# An antibody Fv against a PilZ domain-containing protein from Desulfobotulus

Target sequence: MIQTKNPAEKRRFPFRPETRNLIHFTVLGEEGAITMQGMGRTLNISLGGVLLEIHAPVPEGKKVQLSMGMGDDVLDLDAVVAHARPSGKNTIYAGLSFLPMTGPKAKLLSLFIEQFESE

Starting Fv: VH: QVQLVQSGAEVKKPGSSVKVSCKASGGIFSDLIIGWVRQAPGQGLEWMGVINPSDGKTDYPQRFQGRVTITADESTATAYMELRSLRSDDTAVYYCARVRVISDNEPALNYWGQGTLVTVSS VL: DIQMTQSPSSLSASVGDRVTITCRASDMIDDDVNWYQHKPGEAPKLLIYSAFILQTGVPSRFSGSGSGTDFTLTINNLQPEDFATYYCQQVYDAELSFGGGTKVEIK

Computed backbone of the complex, before any changes:
């Protein structure tokens, strides 16, 4: 019988994601009631939306408020859950579509995207 | 936009060492995790190791442990890969790459230097 | 050690075809697979990470699927610029092993 290492005992890549890619999200129900909130890790972002990795299921179609840090500033955006799927490792990939935003917010989002893509 | 520019081609004798440089621009160097990959002629890609310049920590695959040293110089925004005790089968193109850490300590090499040919011949 | 077995080693296809490349891991590795494109004389380019996620700037005709041990890169509507060798890479353990590569030739 050939003995092999248990996969759970494999040596992992030692470095962790940067915390500045974390986005706070708040899922809203009826009449704006908060039904859940947490932190999600940004995987991709564009002017139209963001792909987050989160640690709890989120229903498709729900309105979500997002808070993103940008230096000393915070950018608040509204979005809707367009899709959500399991990652294959106890997390959820959630695709969020941004709702219409003001011109100043769109400019700040563009700066966030530039910073994200430069990393 | 982050750019990685590597040093020029080198010809080395067996038993010597080579030190390839990778200069980063367009970002904050201490934020750039830098990895190294090589490709010998007619062969696939091979992982060689990584450095996090913010704390100087490194990780090497078992195959290269003891033969490779990866370093970083913050003052020049340059990472270095030194391979010792060269053999003819170390002839390869050596790439540096920026490593993005995705989740659960999951890396991806999202931007690459242009490559450096190192030829080891007797 | 985790071995990544890529197939086929090479293939020929026509512009407009759908091409499928597979990668099999010797152990369960969740979705910890990246795909790279490598053209002669150029640096490799990240296409897909986390088995499914398309890297920014990569055309949507590329897609990834799979979980556990069996992974697939699909190129729809193959274009002349897609002539390259494609590599999978496991990133489940720190050995970061690559597959042997698949050379795609365009007729």
């Amino acid at each position: 019988m050939i003995q092999t290492k248990n996969p759970a005992e494999k040596r992992r890549f030692p470095f962790r994601p940067e915390t500045r890619n974390l986005i706070h999200f708040t899922v809203l129900g009826e009449e704006g009631a908060i039904t859940m909130q947490g932190m999600g890790r940004t995987l991709n972002i564009s002017l139209g939306g963001v792909l987050l990795e989160i640690h709890a299921p989120v229903p498709e179609g729900k309105k979500v408020q997002l808070s993103m840090g940008m230096g000393d500033d915070v950018l608040d955006l509204d979005a809707v859950v367009a899709h959500a799927r399991p990652s294959g490792k106890n997390t959820i990939y959630a695709g969020l579509s941004f709702l219409p935003m003001t011109g100043p917010k769109a400019k700040l989002l563009s700066l966030f995207i530039e910073q994200f893509e430069s990393e | 936009q982050v750019q990685l520019v590597q040093s020029g081609a080198e010809v080395k004798k067996p038993g010597s060492s080579v030190k390839v440089s990778c200069k980063a621009s367009g970002g904050i160097f201490s934020d750039l995790i830098i990895g190294w990959v090589r490709q010998a002629p007619g062969q696939g890609l091979e992982w060689m190791g990584v450095i996090n310049p913010s704390d100087g920590k490194t990780d090497y695959p078992q195959r290269f442990q003891g033969r490779v040293t990866i370093t970083a110089d913050e003052s020049t925004a340059t990472a270095y890969m030194e391979l010792r005790s060269l053999r003819s089968d170390d002839t390869a193109v050596y790439y540096c790459a920026r490593v993005r850490v995705i989740s659960d300590n999951e890396p991806a090499l999202n931007y690459w230097g242009q490559g450096t040919l190192v030829t080891v011949s007797s | 050690d985790i071995q990544m077995t890529q197939s086929p080693s090479s293939l020929s296809a026509s512009v407009g075809d759908r091409v499928t490349i597979t990668c099999r891991a010797s152990d369960m590795i969740d979705d910890d697979v990246n795909w790279y494109q490598h053209k002669p004389g150029e640096a490799p380019k990240l296409l897909i990470y986390s088995a499914f996620i398309l890297q920014t700037g990569v055309p949507s005709r590329f897609s990834g699927s799979g979980s556990g041990t069996d992974f697939t890169l699909t190129i729809n509507n193959l274009q002349p610029e897609d002539f390259a060798t494609y590599y999978c890479q496991q990133v489940y353990d720190a050995e970061l092993s690559f597959g042997g590569g698949t050379k795609v030739e365009i007729k």

The site centred on the target loop from K10 to P17, where basic residues flanked F13 and F15. VH surrounded these two rings and reached the terminal E119, while VL met K10, R11, R12, K89 and a strand surface bearing L43, L51 and Y93.

Every structure and outcome here was computed, with no binding measured. Residues are numbered sequentially along each chain.

## 1. VH N110V/VL I53F

VH N110 had hydrogen-bonded to the backbone of target E119, and VL I53 had rested on L51 and Y93. The mutant scored below the parent sequence. Valine lost the E119 bond. Phenylalanine kept the same partners, but neighbouring hydrogen bonds to target L43 and N44 disappeared, perhaps displaced by the larger ring.

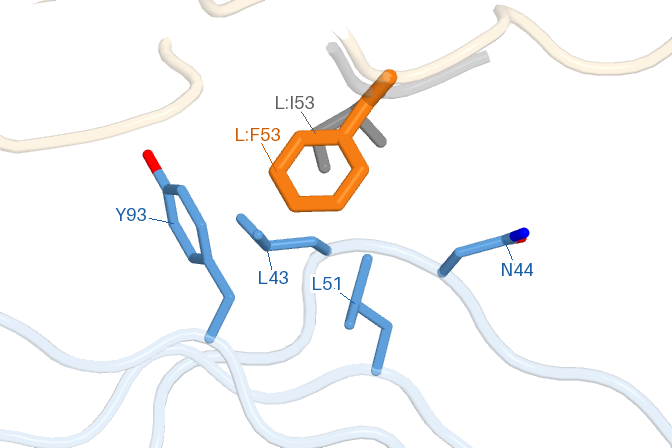
VL I53F beside target L43, N44, L51 and Y93, with the old side chain gray, the new one orange and the target blue. These views use one predicted model apiece and draw its polar contacts as dashes; the text goes by what most predictions agree on, which may be fewer bonds.

## 2. VH D104E/E106Y

In CDR-H3, D104 had sat near the like charge of target E53, and E106 had paired with K89. This mutant scored above the parent sequence and replaced it. E104 formed a salt bridge with target R16, whereas Y106 only grazed K89. Relief of the acid–acid repulsion may have helped, although the changes were not tested separately.

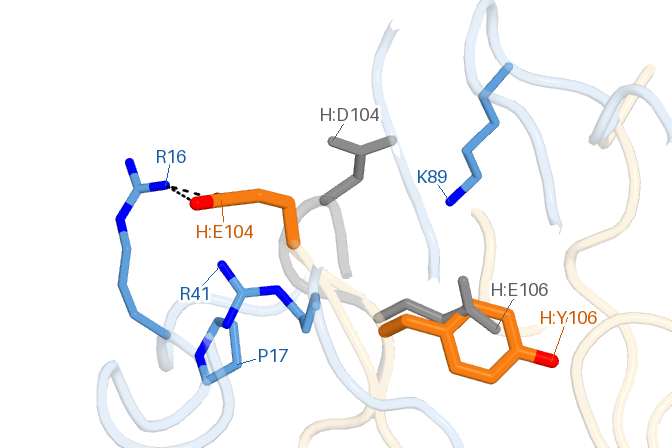
VH D104E/E106Y with target R16, P17, R41 and K89.

## 3. VH S103K/Y106R

S103 had lain at the edge of target P17, R41 and E53, and Y106 had brushed K89. The mutant fell far below the parent sequence. No reliable pose emerged, plausibly because two added positive charges faced an already basic surface.

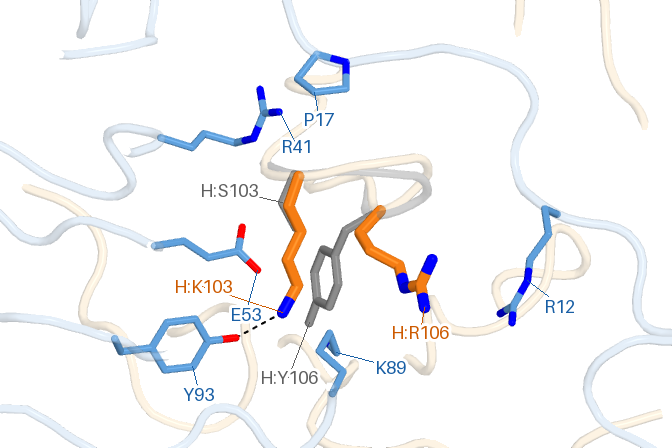
VH S103K/Y106R with target R12, R41, E53 and K89.

## 4. VL F52P/L96N

F52 in CDR-L2 had covered target R85 and Y93, while L96 in CDR-L3 had leaned on F13. Together the changes scored far below the parent sequence. Proline scarcely reached R85, and asparagine scarcely reached F13. Removing two nonpolar contacts probably cost packing, and proline may also have strained its loop.

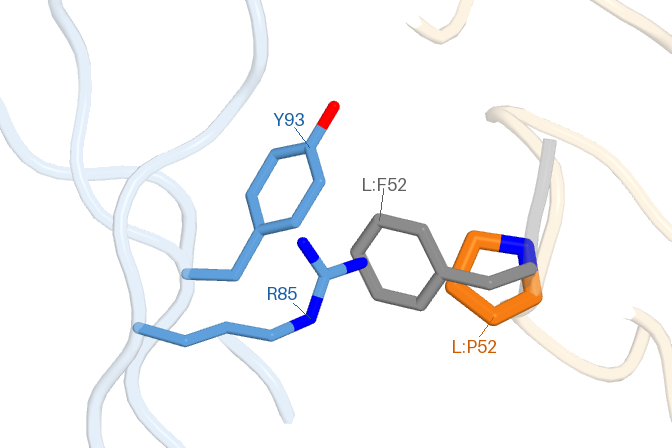
VL F52P with target R85 and Y93.

## 5. VH S54R

S54 in CDR-H2 had made no lasting contact with the target. The mutant scored about level with the parent sequence, which was retained. Arginine found no partner either, suggesting that the position lay outside the interface.

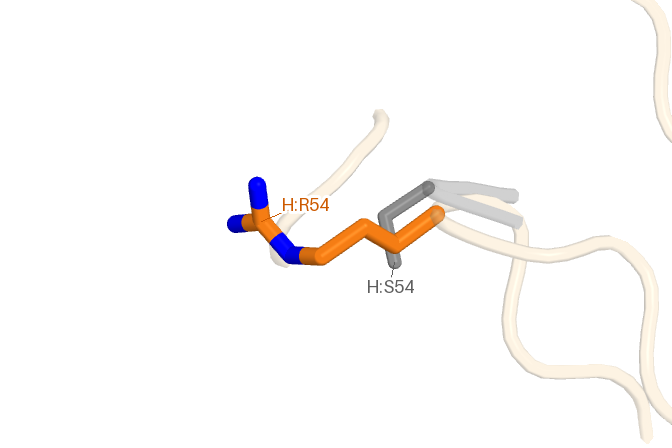
VH S54R, with no target residue near enough to draw.

## 6. VL A94S

A94 in CDR-L3 had rested against target R11, their backbones joined by a hydrogen bond. The score hardly moved, and the change was not kept. Serine preserved both contacts, as expected of a small residue bonding through its main chain.

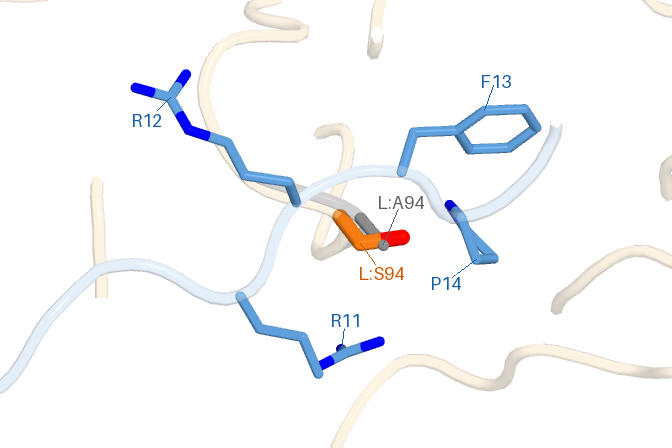
VL A94S with target R11, R12, F13 and P14.

## 7. VH E104Q

E104 had formed a salt bridge with target R16. The amide version scored roughly even with the parent sequence, so glutamate stayed. Glutamine only skimmed R16 and P17, while VL D32 gained a bridge to R12. The R16 pair thus seemed dispensable, or was offset by the new one.

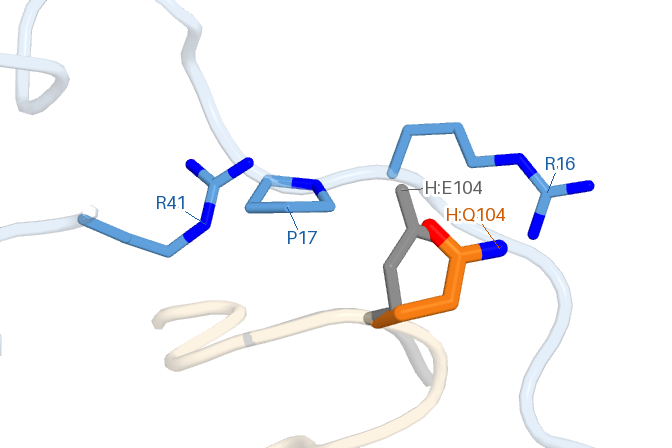
VH E104Q with target R16, P17 and R41.

## 8. VL S50I

S50 in CDR-L2 had touched and hydrogen-bonded to target Y93. This single change scored far above the parent sequence and was carried forward. Isoleucine gave up the bond but packed against both L43 and Y93, so covering this hydrophobic patch was the likely benefit. Elsewhere, VH R100 gained backbone hydrogen bonds to target F116 and E119, and VH D31 lost its bridge to R20.

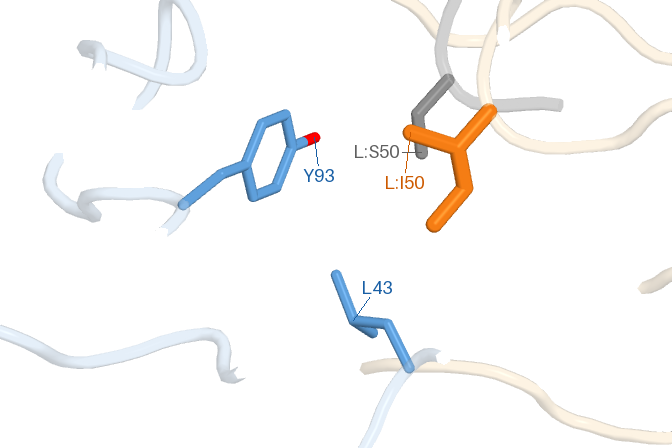
VL S50I with target L43 and Y93.

## 9. VH K57R/R98N

K57 had lain against target F15, and R98 had contacted E119 and hydrogen-bonded to its backbone. Scoring neither clearly above nor below the parent sequence, the mutant was set aside. R57 still met F15, but N98 nearly lost touch with E119. New hydrogen bonds from VH Y111 and VL T56 to target E117 may have compensated.

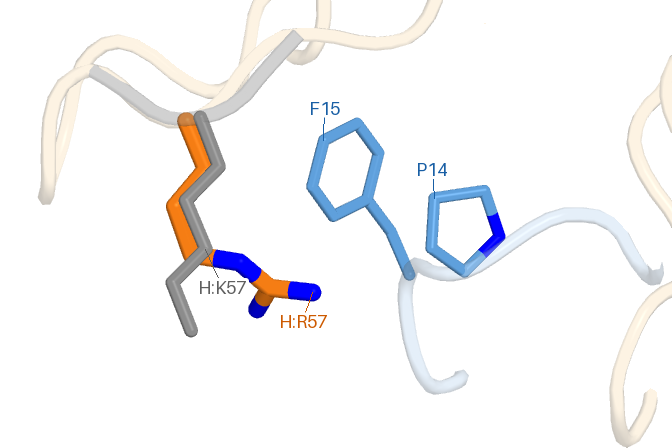
VH K57R with target P14 and F15.

## 10. VL D30Y/L96I

D30 in CDR-L1 had touched target G88 and paired with K89, and L96 had contacted F13. The mutant came out above the parent sequence and took its place. Tyrosine packed against G88 and K89, whereas I96 made only glancing contact with F13. A broad ring may have suited this loop better than a charge, though neither change was isolated.

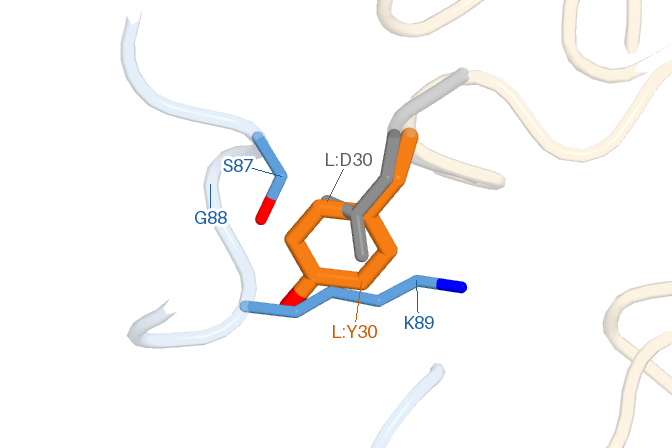
VL D30Y with target S87, G88 and K89.

## 11. VH I33V/VL Y92R

VH I33 had rested on target F15. VL Y92 had packed among P7, K10, R12 and K89, hydrogen-bonding to P7 and R12. The pair scored below the parent sequence. Valine still reached F15, but arginine kept only R12 as a partner, bringing like charges together. Lost aromatic packing and repulsion were the likelier causes.

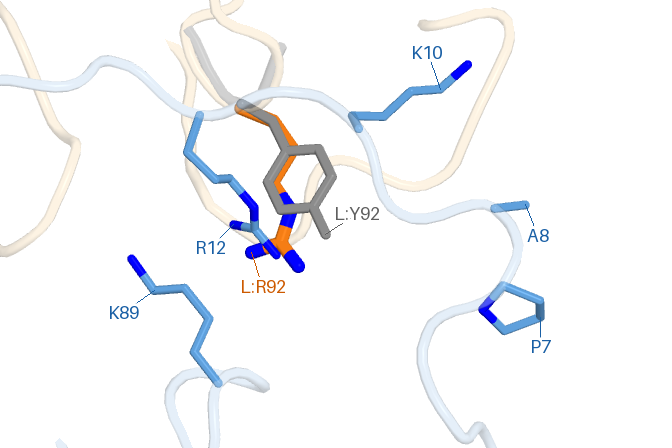
VL Y92R with target P7, K10, R12 and K89.

## 12. VH N52D/VL Y30D

VH N52 had contacted target F15, and VL Y30 had covered G88 and K89. The resulting score lay below that of the parent sequence. D52 remained on F15, while the restored D30 touched K89 without its former salt bridge. This fitted a preference for tyrosine at VL 30, but placing a charge against F15 could also have been costly.

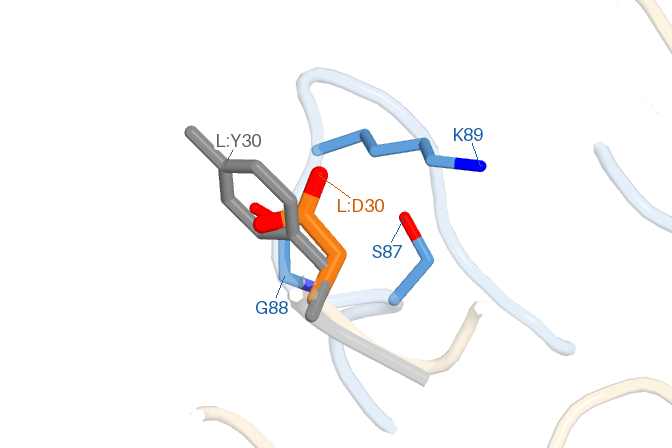
VL Y30D with target S87, G88 and K89.

## 13. VH V101Y/VL D93Q

VH V101 had nestled against target F15, R16 and P17, and VL D93 had touched K10. The parent sequence scored above this mutant. Tyrosine exchanged R16 for F13 and bonded to the P14 backbone, while glutamine drew back from K10. Salt bridges from VH E104 to R41 and VL E95 to R11 vanished, so the bulky ring may have shifted the fit.

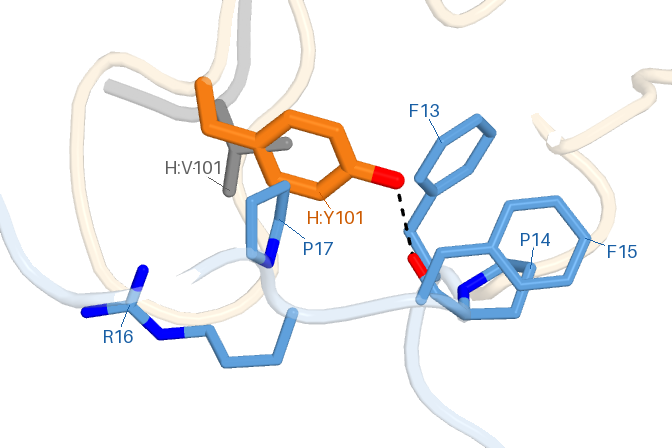
VH V101Y with target F13, P14, F15, R16 and P17.

## 14. VH I51K/VL Y49W

VH I51 had barely reached target F15, and framework residue VL Y49 had hydrogen-bonded to the L43 backbone. The mutant landed far below the parent sequence. Tryptophan packed against L43 without that bond, and lysine made no stable target contact. VH K57 and V101 also lost contacts with F15 and R16, respectively. Lysine at a normally inward-facing position may have disturbed CDR-H2.

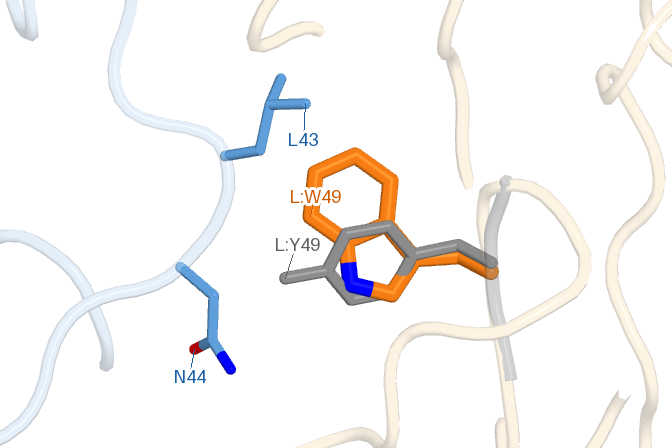
VL Y49W with target L43 and N44.

## What the target wants from a binder

The best design was mutant 10, which carried VH D104E/E106Y and VL D30Y/S50I/L96I. It scored far above the start, with a confidently predicted interface.

Final Fv: VH: QVQLVQSGAEVKKPGSSVKVSCKASGGIFSDLIIGWVRQAPGQGLEWMGVINPSDGKTDYPQRFQGRVTITADESTATAYMELRSLRSDDTAVYYCARVRVISENYPALNYWGQGTLVTVSS VL: DIQMTQSPSSLSASVGDRVTITCRASDMIYDDVNWYQHKPGEAPKLLIYIAFILQTGVPSRFSGSGSGTDFTLTINNLQPEDFATYYCQQVYDAEISFGGGTKVEIK

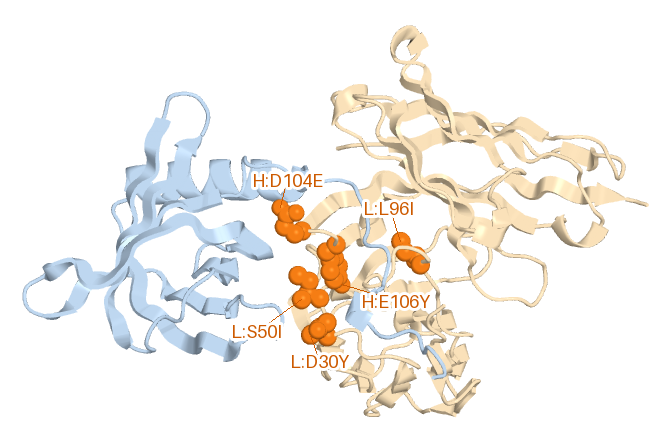
The final complex, with the target pale blue, the binder pale orange and side chains differing from the start as orange spheres.

The predictions favor hydrophobic cover for target L43, L51 and Y93, most clearly through isoleucine at VL 50, supported by F52 and I53. They also favor compact nonpolar residues around target F13 and F15, such as VH V101. The remaining preferences come from paired changes and are less certain: tyrosines at VL 30 and 92 against the lysine-bearing loops, and hydrogen bonds from VL Y49 and VH N110 to the target backbone.

Acidic binder residues complemented target K10, R11, R12 and K89, although individual salt bridges were not always needed, and VH 104 accepted glutamate or glutamine. The predictions argue against adding positive charge at VH 103, VH 106 or VL 92, removing the ring at VL 52, or enlarging well-seated side chains.